Researcher: The target is the molybdopterin synthase sulfur carrier subunit from Synechococcus elongatus.

Target sequence: MTTTITLICFGGLAALSPEGQPMPLELDLPATAADLKVAIARACDLMPDSALAQLLQKSAIGSETRIYIDSDLIPASLSHLALLPPVSGG

Starting minibinder: PSLEEEAEIVIEYAKELIRLAEKRGLYDSAQNFKDLIKIIRMDPPSLRFYVSILIFLREQLIEQIRKQDQ

The predicted pose of the binder on its target:
Amino acid sequence: MTTTITLICFGGLAALSPEGQPMPLELDLPATAADLKVAIARACDLMPDSALAQLLQKSAIGSETRIYIDSDLIPASLSHLALLPPVSGG
Amino acid sequence: PSLEEEAEIVIEYAKELIRLAEKRGLYDSAQNFKDLIKIIRMDPPSLRFYVSILIFLREQLIEQIRKQDQ
């Protein structure tokens, strides 16, 4: 199911949103966090081996209820997600 | 309290976390709180989401401080 998600990007991931934040994005949910990060990279036209794509893949996904890591399933009921890169600057 | 008043309470708390992070030299962590404050001001109705993210960022900060103290 395709859902419009309001995406907030922290740290170096702010480069994903050229028009500023928050960034609306059409994403297929439910999905695992790992699969969602692949979809986000594709929707933002990231080069697969770029530093930004690598930072995205290391990042957790936050919602109003919890933090999701790679294998966690993200439900279709959410409207807001945050991309949370590692705090050490990646 | 109104939504605007609740947002200001959260912002003041985030400012204290910035001061703590900068005191410990944890500037990436401090920047995350600064960015969150800007976003809260632009979109107060989503405050509950931003509080959840703030709590996560605070937990990261506490863990970084704990590692410095080891």
């Amino acid at each position: 199911m395709t859902t419009t998600i309001t995406l907030i990007c922290f740290g170096g991931l702010a480069a994903l949103s050229p028009e500023g934040q928050p960034m609306p994005l059409e994403l297929d949910l439910p999905a695992t966090a790992a699969d969602l990060k692949v979809a986000i990279a594709r929707a933002c036209d990231l080069m697969p081996d770029s530093a930004l794509a690598q930072l995205l893949q290391k990042s957790a996904i936050g919602s109003e209820t919890r933090i999701y890591i790679d294998s966690d399933l993200i439900p279709a009921s959410l409207s807001h997600l945050a991309l949370l890169p590692p705090v050490s600057g990646g | 309290p109104s939504l605007e008043e609740e947002a200001e309470i959260v912002i003041e708390y985030a400012k204290e976390l910035i001061r703590l992070a900068e005191k410990r030299g944890l500037y990436d962590s401090a920047q995350n709180f600064k960015d969150l404050i800007k976003i809260i001001r632009m979109d107060p109705p989503s405050l509950r989401f931003y509080v959840s993210i703030l709590i996560f960022l605070r937990e990261q900060l506490i863990e970084q401080i704990r590692k410095q103290d080891q």

Modeller: All structures and binding effects here are computed predictions, not measurements.

Researcher: The first variant combines S46N, Q60A and Q64E. The binder's loop residue S46 hydrogen-bonds to target H80, while Q60 and Q64 on helix 3 touch target V87. It binds about as well as the start: true or false?

Modeller: False; predicted binding is far worse, so the start remains the working design. No reliable bound arrangement emerges, and the three effects can't be separated.

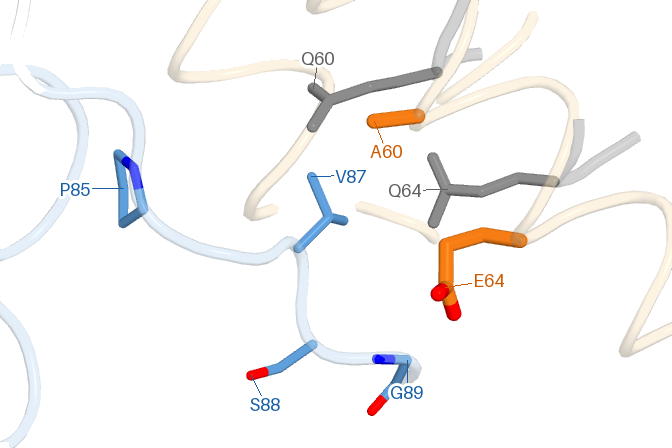
Q64E and Q60A near target P85, V87 and S88, with old side chains gray, new ones orange and target residues blue. Each close-up shows one of several predicted models, with close polar atoms joined by dashes; the text counts only contacts that most of the models share.

Researcher: Suppose L36F were present, on helix 2, where leucine grazes target F10. Would the binder be poorer?

Modeller: No, it's predicted to be about as good, and isn't kept. F36 rests against F10, but binder N32 loses that contact and S46 loses its hydrogen bond to target H80, so gains and losses may cancel.

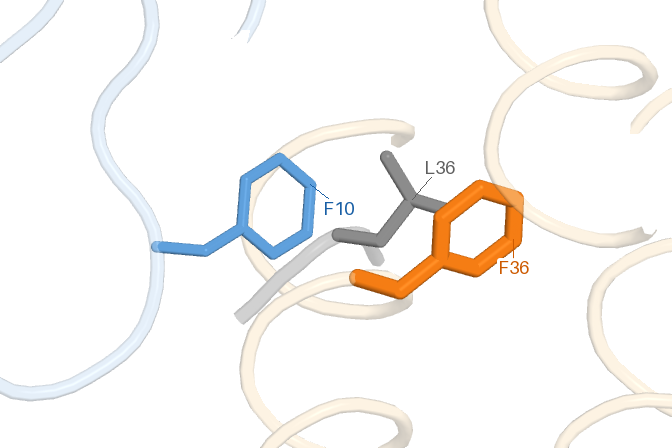
L36F beside target F10.

Researcher: F49 on helix 3 sits among target I8, S63, E64, H80, L81 and A82. If I introduce F49L, does binding go down?

Modeller: Yes, predicted binding drops sharply, with no dependable placement on the target. Leucine probably can't reproduce the broad fit of the phenyl ring.

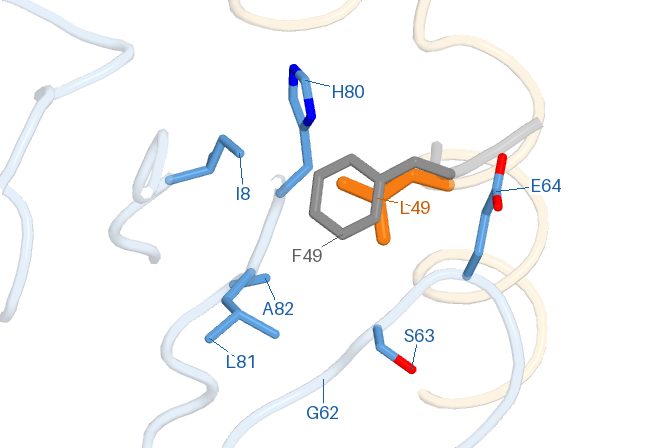
F49L among target I8, S63, E64 and H80.

Researcher: On helix 3, L57 touches target F10 and Q60 touches target V87. Claim: L57R with Q60M leaves binding about equal.

Modeller: False; modelled binding is much weaker, and the complex is uncertain. Burying a charge beside F10 could be costly, though this pair doesn't isolate that.

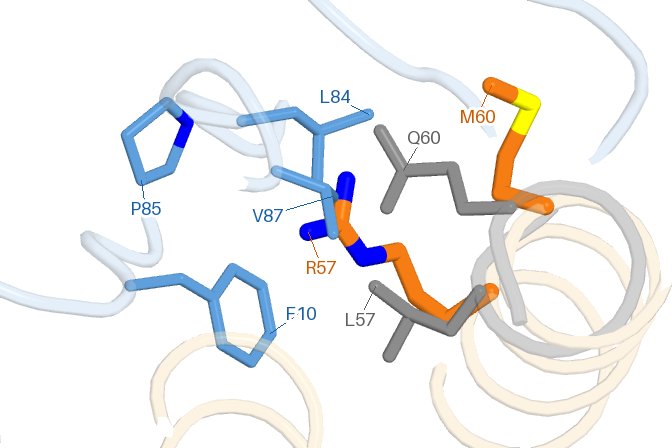
L57R and Q60M near target F10, L84 and V87.

Researcher: Suppose helix 2 carried D28N, where aspartate just brushes target S88. Would binding suffer?

Modeller: Yes, it's predicted to weaken. No trustworthy complex emerges, and so faint an original contact doesn't explain the loss.

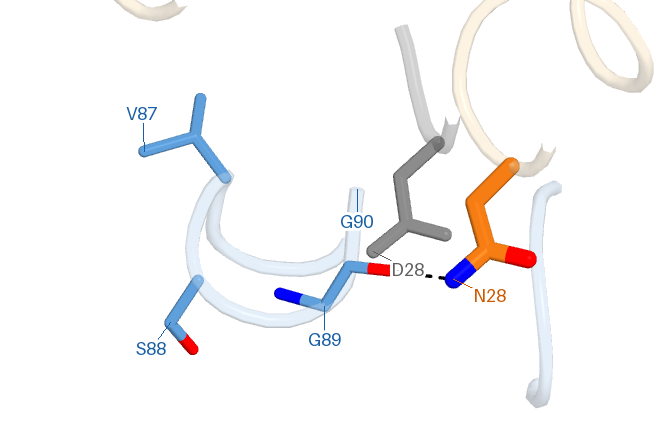
D28N near target V87 and S88.

Researcher: Next come L36I, F49M and I53K. L36 skims target F10, F49 fills the patch around target I8 and H80, and I53 on helix 3 meets target F10, G62, A82 and L84. Does binding fall?

Modeller: Yes, steeply in the prediction, leaving the binder's position unresolved. Losing the ring and putting lysine against a nonpolar surface could both contribute.

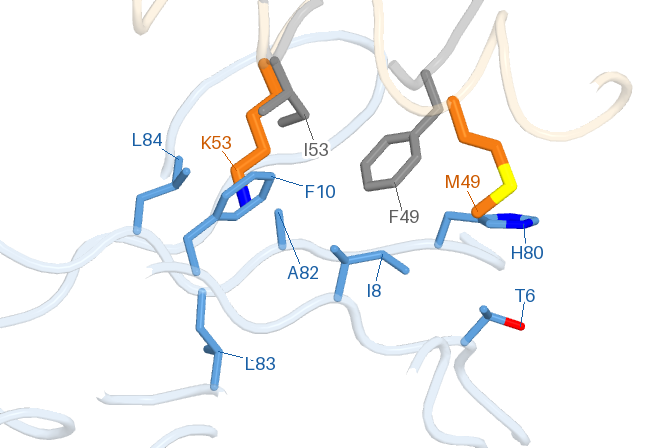
F49M and I53K, overlaid on the earlier design's pose, near target I8, F10 and A82.

Researcher: N32 on helix 2 lies against target F10. True or false: N32T binds about as well as the working design?

Modeller: False; it's predicted to bind worse, with no clear docking geometry. Threonine branches close to the backbone and may suit this helical position poorly.

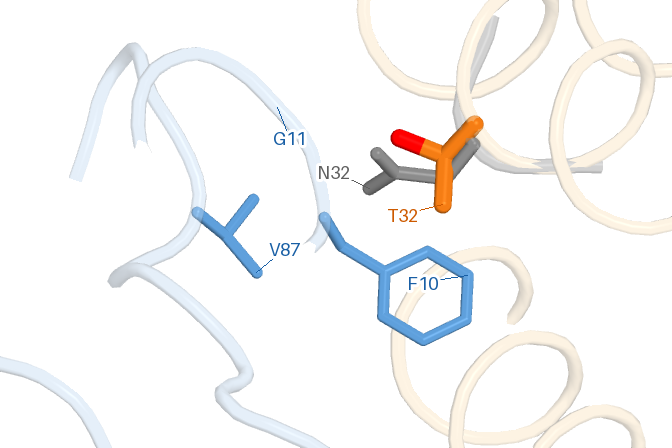
N32T near target F10, G11 and V87.

Researcher: Suppose F49T and I53V were present, shrinking the residues that cover target I8, F10 and A82. Would that make a poorer binder?

Modeller: Yes, a far poorer one by prediction. The new contacts are uncertain, but the smaller side chains probably leave the target's strands underpacked.

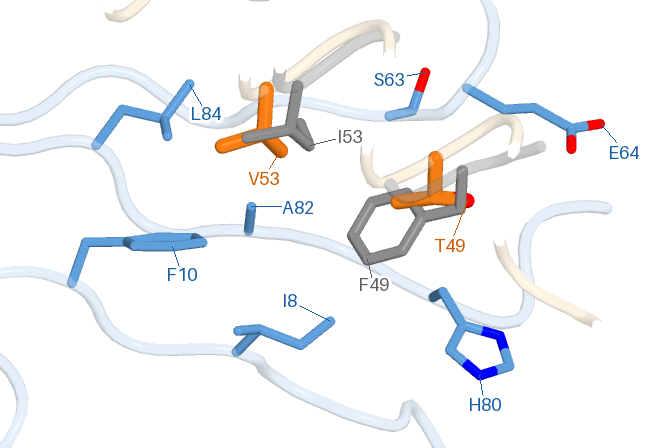
F49T and I53V facing target I8, F10, H80 and A82.

Researcher: On helix 2, L36 lightly touches target F10, and M42 grazes target Q21 and P22; F49 lies by target I8 and E64. If I introduce L36K, M42F and F49E, does binding go down?

Modeller: Yes, the computed loss is large, and no convincing complex forms. Among other possibilities, glutamate may repel target E64.

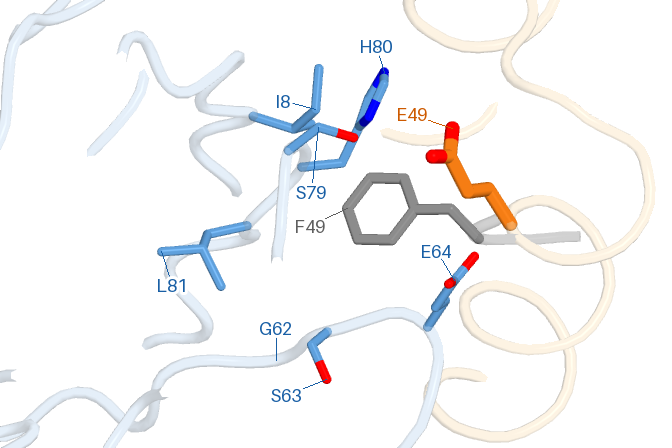
F49E, overlaid on the earlier design's pose, near target I8, E64 and H80.

Researcher: Claim: D28S, F56Y and L57V together make little difference. D28 brushes target S88, F56 on helix 3 covers target I67 and L84, and L57 meets target F10.

Modeller: False; expected binding is far worse, without a settled placement. A buried hydroxyl or valine's shorter reach might hurt, but neither is isolated.

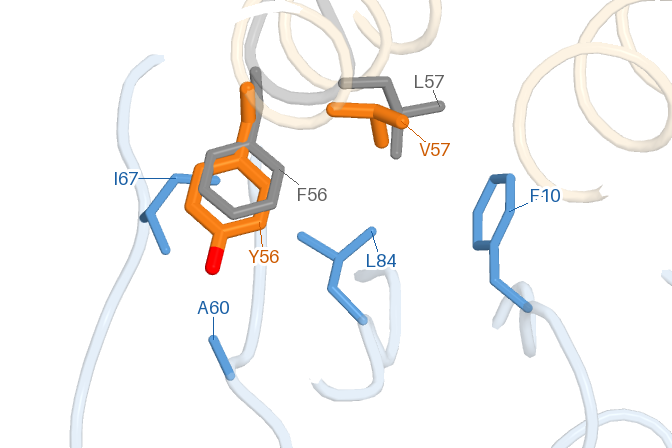
F56Y and L57V near target F10, I67 and L84.

Researcher: Suppose F49Q and L57N replaced the side chains touching target I8 and F10, respectively. Would the binder be poorer?

Modeller: Yes, much poorer in the model, which can't place it reliably. Both substitutions trade hydrophobic surface for amides, which are probably costly to bury here.

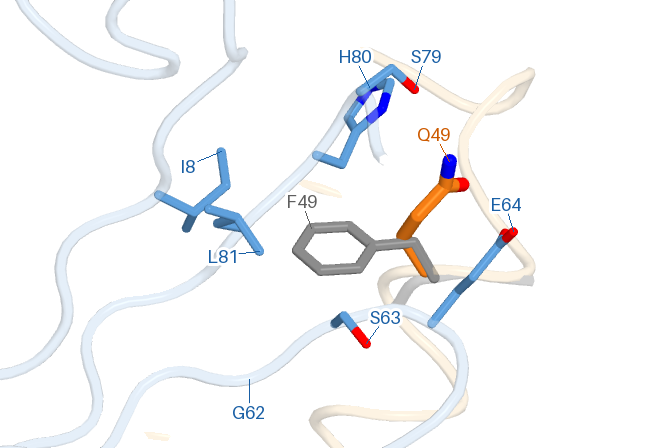
F49Q, overlaid on the earlier design's pose, near target I8, E64 and H80.

Researcher: N32 contacts target F10, and loop residue D43 only just reaches target H80. With N32W and D43S, does binding decline?

Modeller: Yes, predicted binding declines greatly. Tryptophan may be too bulky beside F10, though there's no reliable structure to support that.

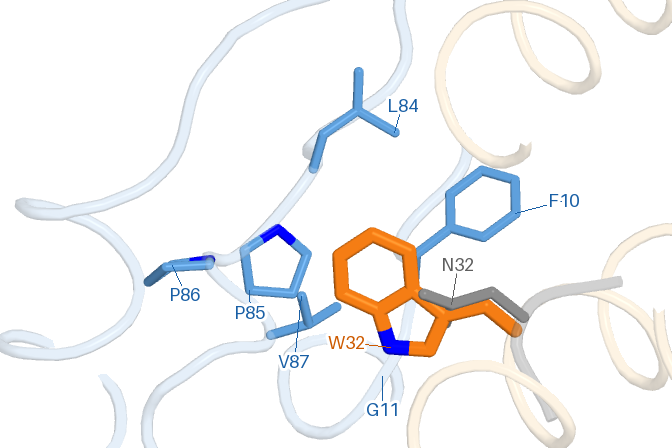
N32W near target F10, L84 and V87.

Researcher: Take N32L, F49Y and Q64M, at positions touching target F10, the I8 and H80 patch, and V87, respectively. Binding stays about equal: true or false?

Modeller: False; it's predicted to be far worse, with the geometry in doubt. Even an added hydroxyl may not fit at 49, but the other substitutions could be responsible. The working design is still the start.

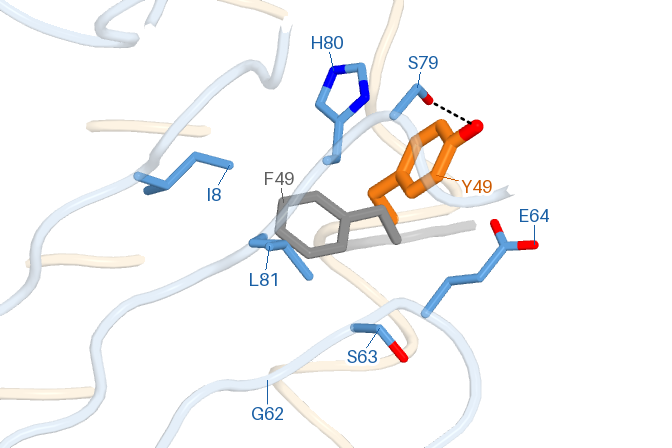
F49Y among target I8, S63, E64 and H80.

Researcher: Suppose I39Y and F56I were present. I39 on helix 2 touches target I8, and F56 touches target I67 and L84. Would binding be poorer?

Modeller: No, it's predicted to be far better, and this becomes the working design. Y39 spreads across target I8, C9, Q21 and P22, hydrogen-bonding to the backbones of C9 and G20. I56 keeps only I67. Elsewhere, binder D28 and D35 gain contacts while S52 and Q60 lose some. Tyrosine's combination of ring and hydroxyl plausibly helps, but the credit belongs to the pair.

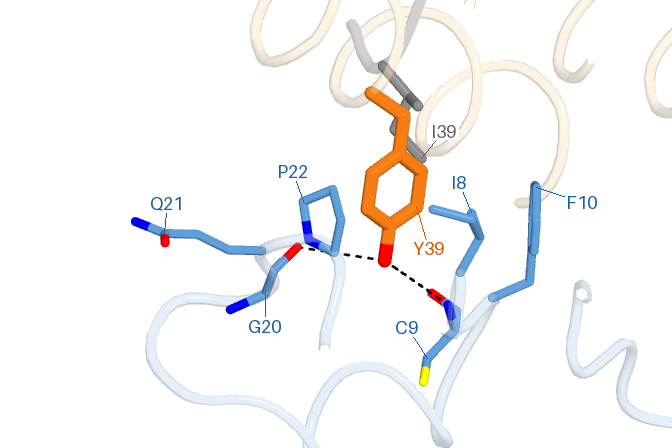
I39Y near target I8, C9, G20, Q21 and P22.

Researcher: I53 now rests on target F10 and A82. If I introduce I53V alone, does binding go down?

Modeller: Yes, it drops in the prediction, so I53 stays. Valine retains F10 but loses A82, suggesting that isoleucine's extra carbon helps span them.

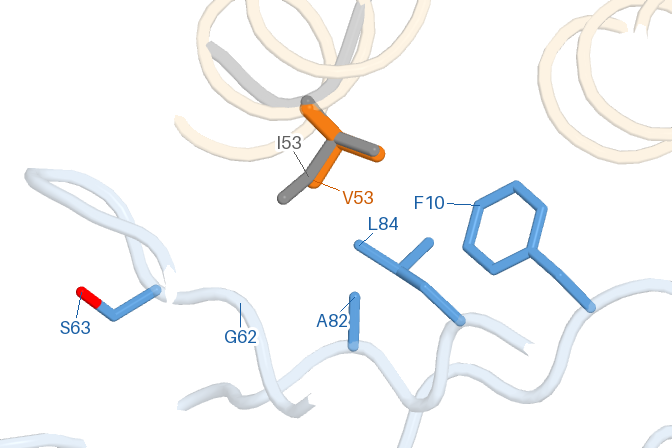
I53V facing target F10 and A82.

Researcher: D28 now touches target V87 and hydrogen-bonds to target S88. Claim: D28L and the working design bind about equally.

Modeller: False; the variant is predicted to bind better, and is carried forward. Leucine gives up the hydrogen bonds but keeps V87. A nonpolar partner may suit that valine, while exposed hydrogen bonds compete with water and often add little.

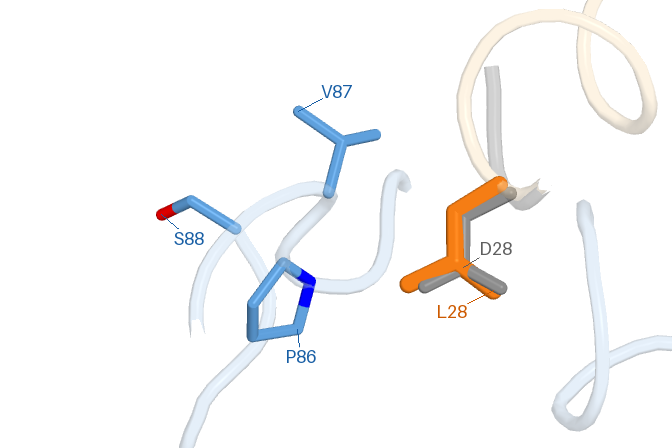
D28L beside target P86, V87 and S88.

Researcher: Suppose I add P44V, Y50H and S52G. Loop residue P44 has no lasting target contact; on helix 3, Y50 touches target I8, and S52 touches target E64 and hydrogen-bonds to its backbone. Is the binder poorer?

Modeller: No, modelled binding improves, and all three join the working design. V44 still lacks a steady contact, H50 only grazes I8, and G52 skims target S63 and E64. Binder Y39 gains target F10, perhaps because smaller neighbors let the helices settle, but the contacts don't clearly explain the improvement.

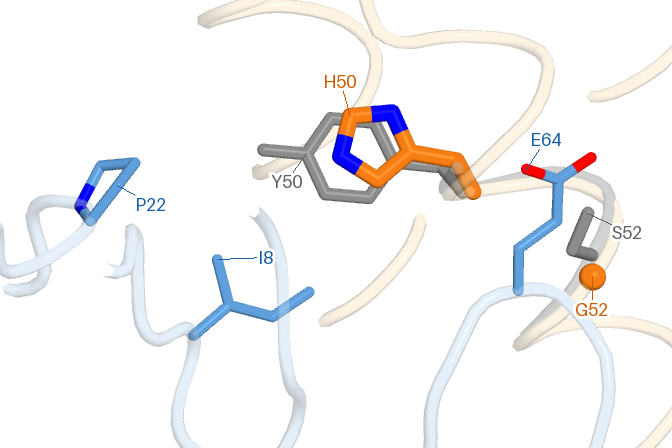
S52G and Y50H near target I8, P22 and E64.

Researcher: L36 now presses against target F10, F49 still occupies its patch by target E64, and Q60 brushes target I67 and V87. Do L36D, F49E and Q60K together lower binding?

Modeller: Yes, predicted binding falls heavily, with no credible complex, so they aren't kept. Carboxylates at two hydrophobic contact positions are a likely cause.

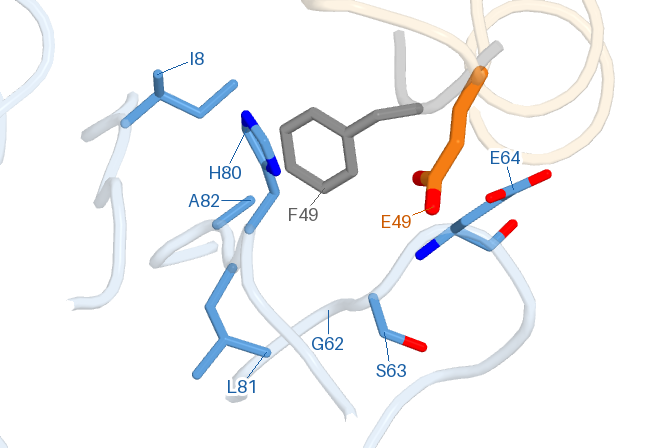
F49E, overlaid on the earlier design's pose, among target I8, E64 and H80.

Researcher: R48 on helix 3 forms a salt bridge with target E64, and Q60 lightly touches target I67 and V87. True or false: R48L with Q60M leaves binding about equal?

Modeller: True, as predicted, and the working design stays. L48 loses the salt bridge while M60 settles against V87. These effects may offset each other, or both may be small.

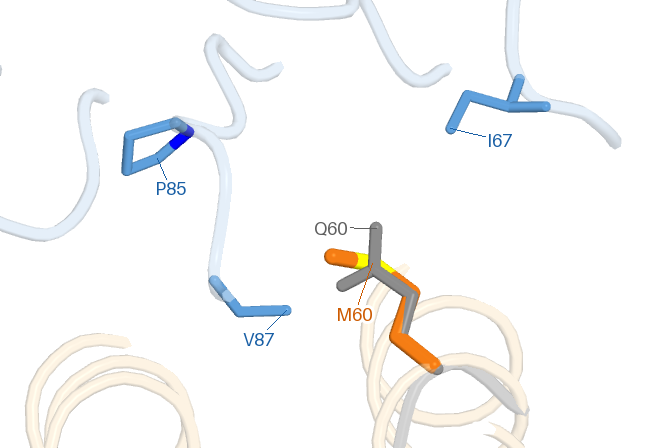
Q60M near target I67, P85 and V87.

Researcher: Which design is best overall?

Modeller: The one carrying D28L, I39Y, P44V, Y50H, S52G and F56I, which is predicted to bind far better than the start.

Final sequence: PSLEEEAEIVIEYAKELIRLAEKRGLYLSAQNFKDLIKYIRMDVPSLRFHVGILIILREQLIEQIRKQDQ

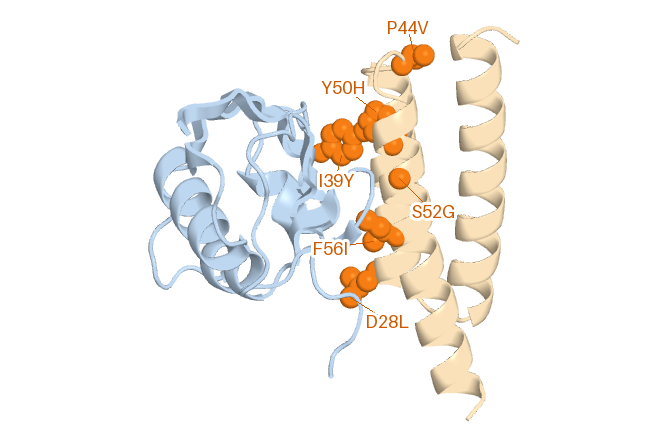
The final complex, with the target pale blue, the binder pale orange and side chains that differ from the start as orange spheres.

Researcher: What does this target want from a binder?

Modeller: The predictions favor close hydrophobic coverage of its strands: phenylalanine at binder position 49 against target I8 and H80, and isoleucine at 53 spanning target F10 and A82. Binder N32, D35 and L36 also surround F10, with asparagine preferred over threonine at 32 and phenylalanine tolerated at 36.

Toward the target's loops, they favor leucine at 28 beside target V87, and tyrosine at 39 reaching target P22 and the C9 backbone, though that tyrosine is only assessed together with I56. Polar contacts line the edge: binder S46 with target H80, Q64 with the target V87 backbone, and R48 with target E64, the last apparently replaceable alongside Q60M.

They argue against shrinking 49 or 53. Charges at 36, 49, 53 or 57 also look unfavorable, although that evidence comes entirely from combined substitutions.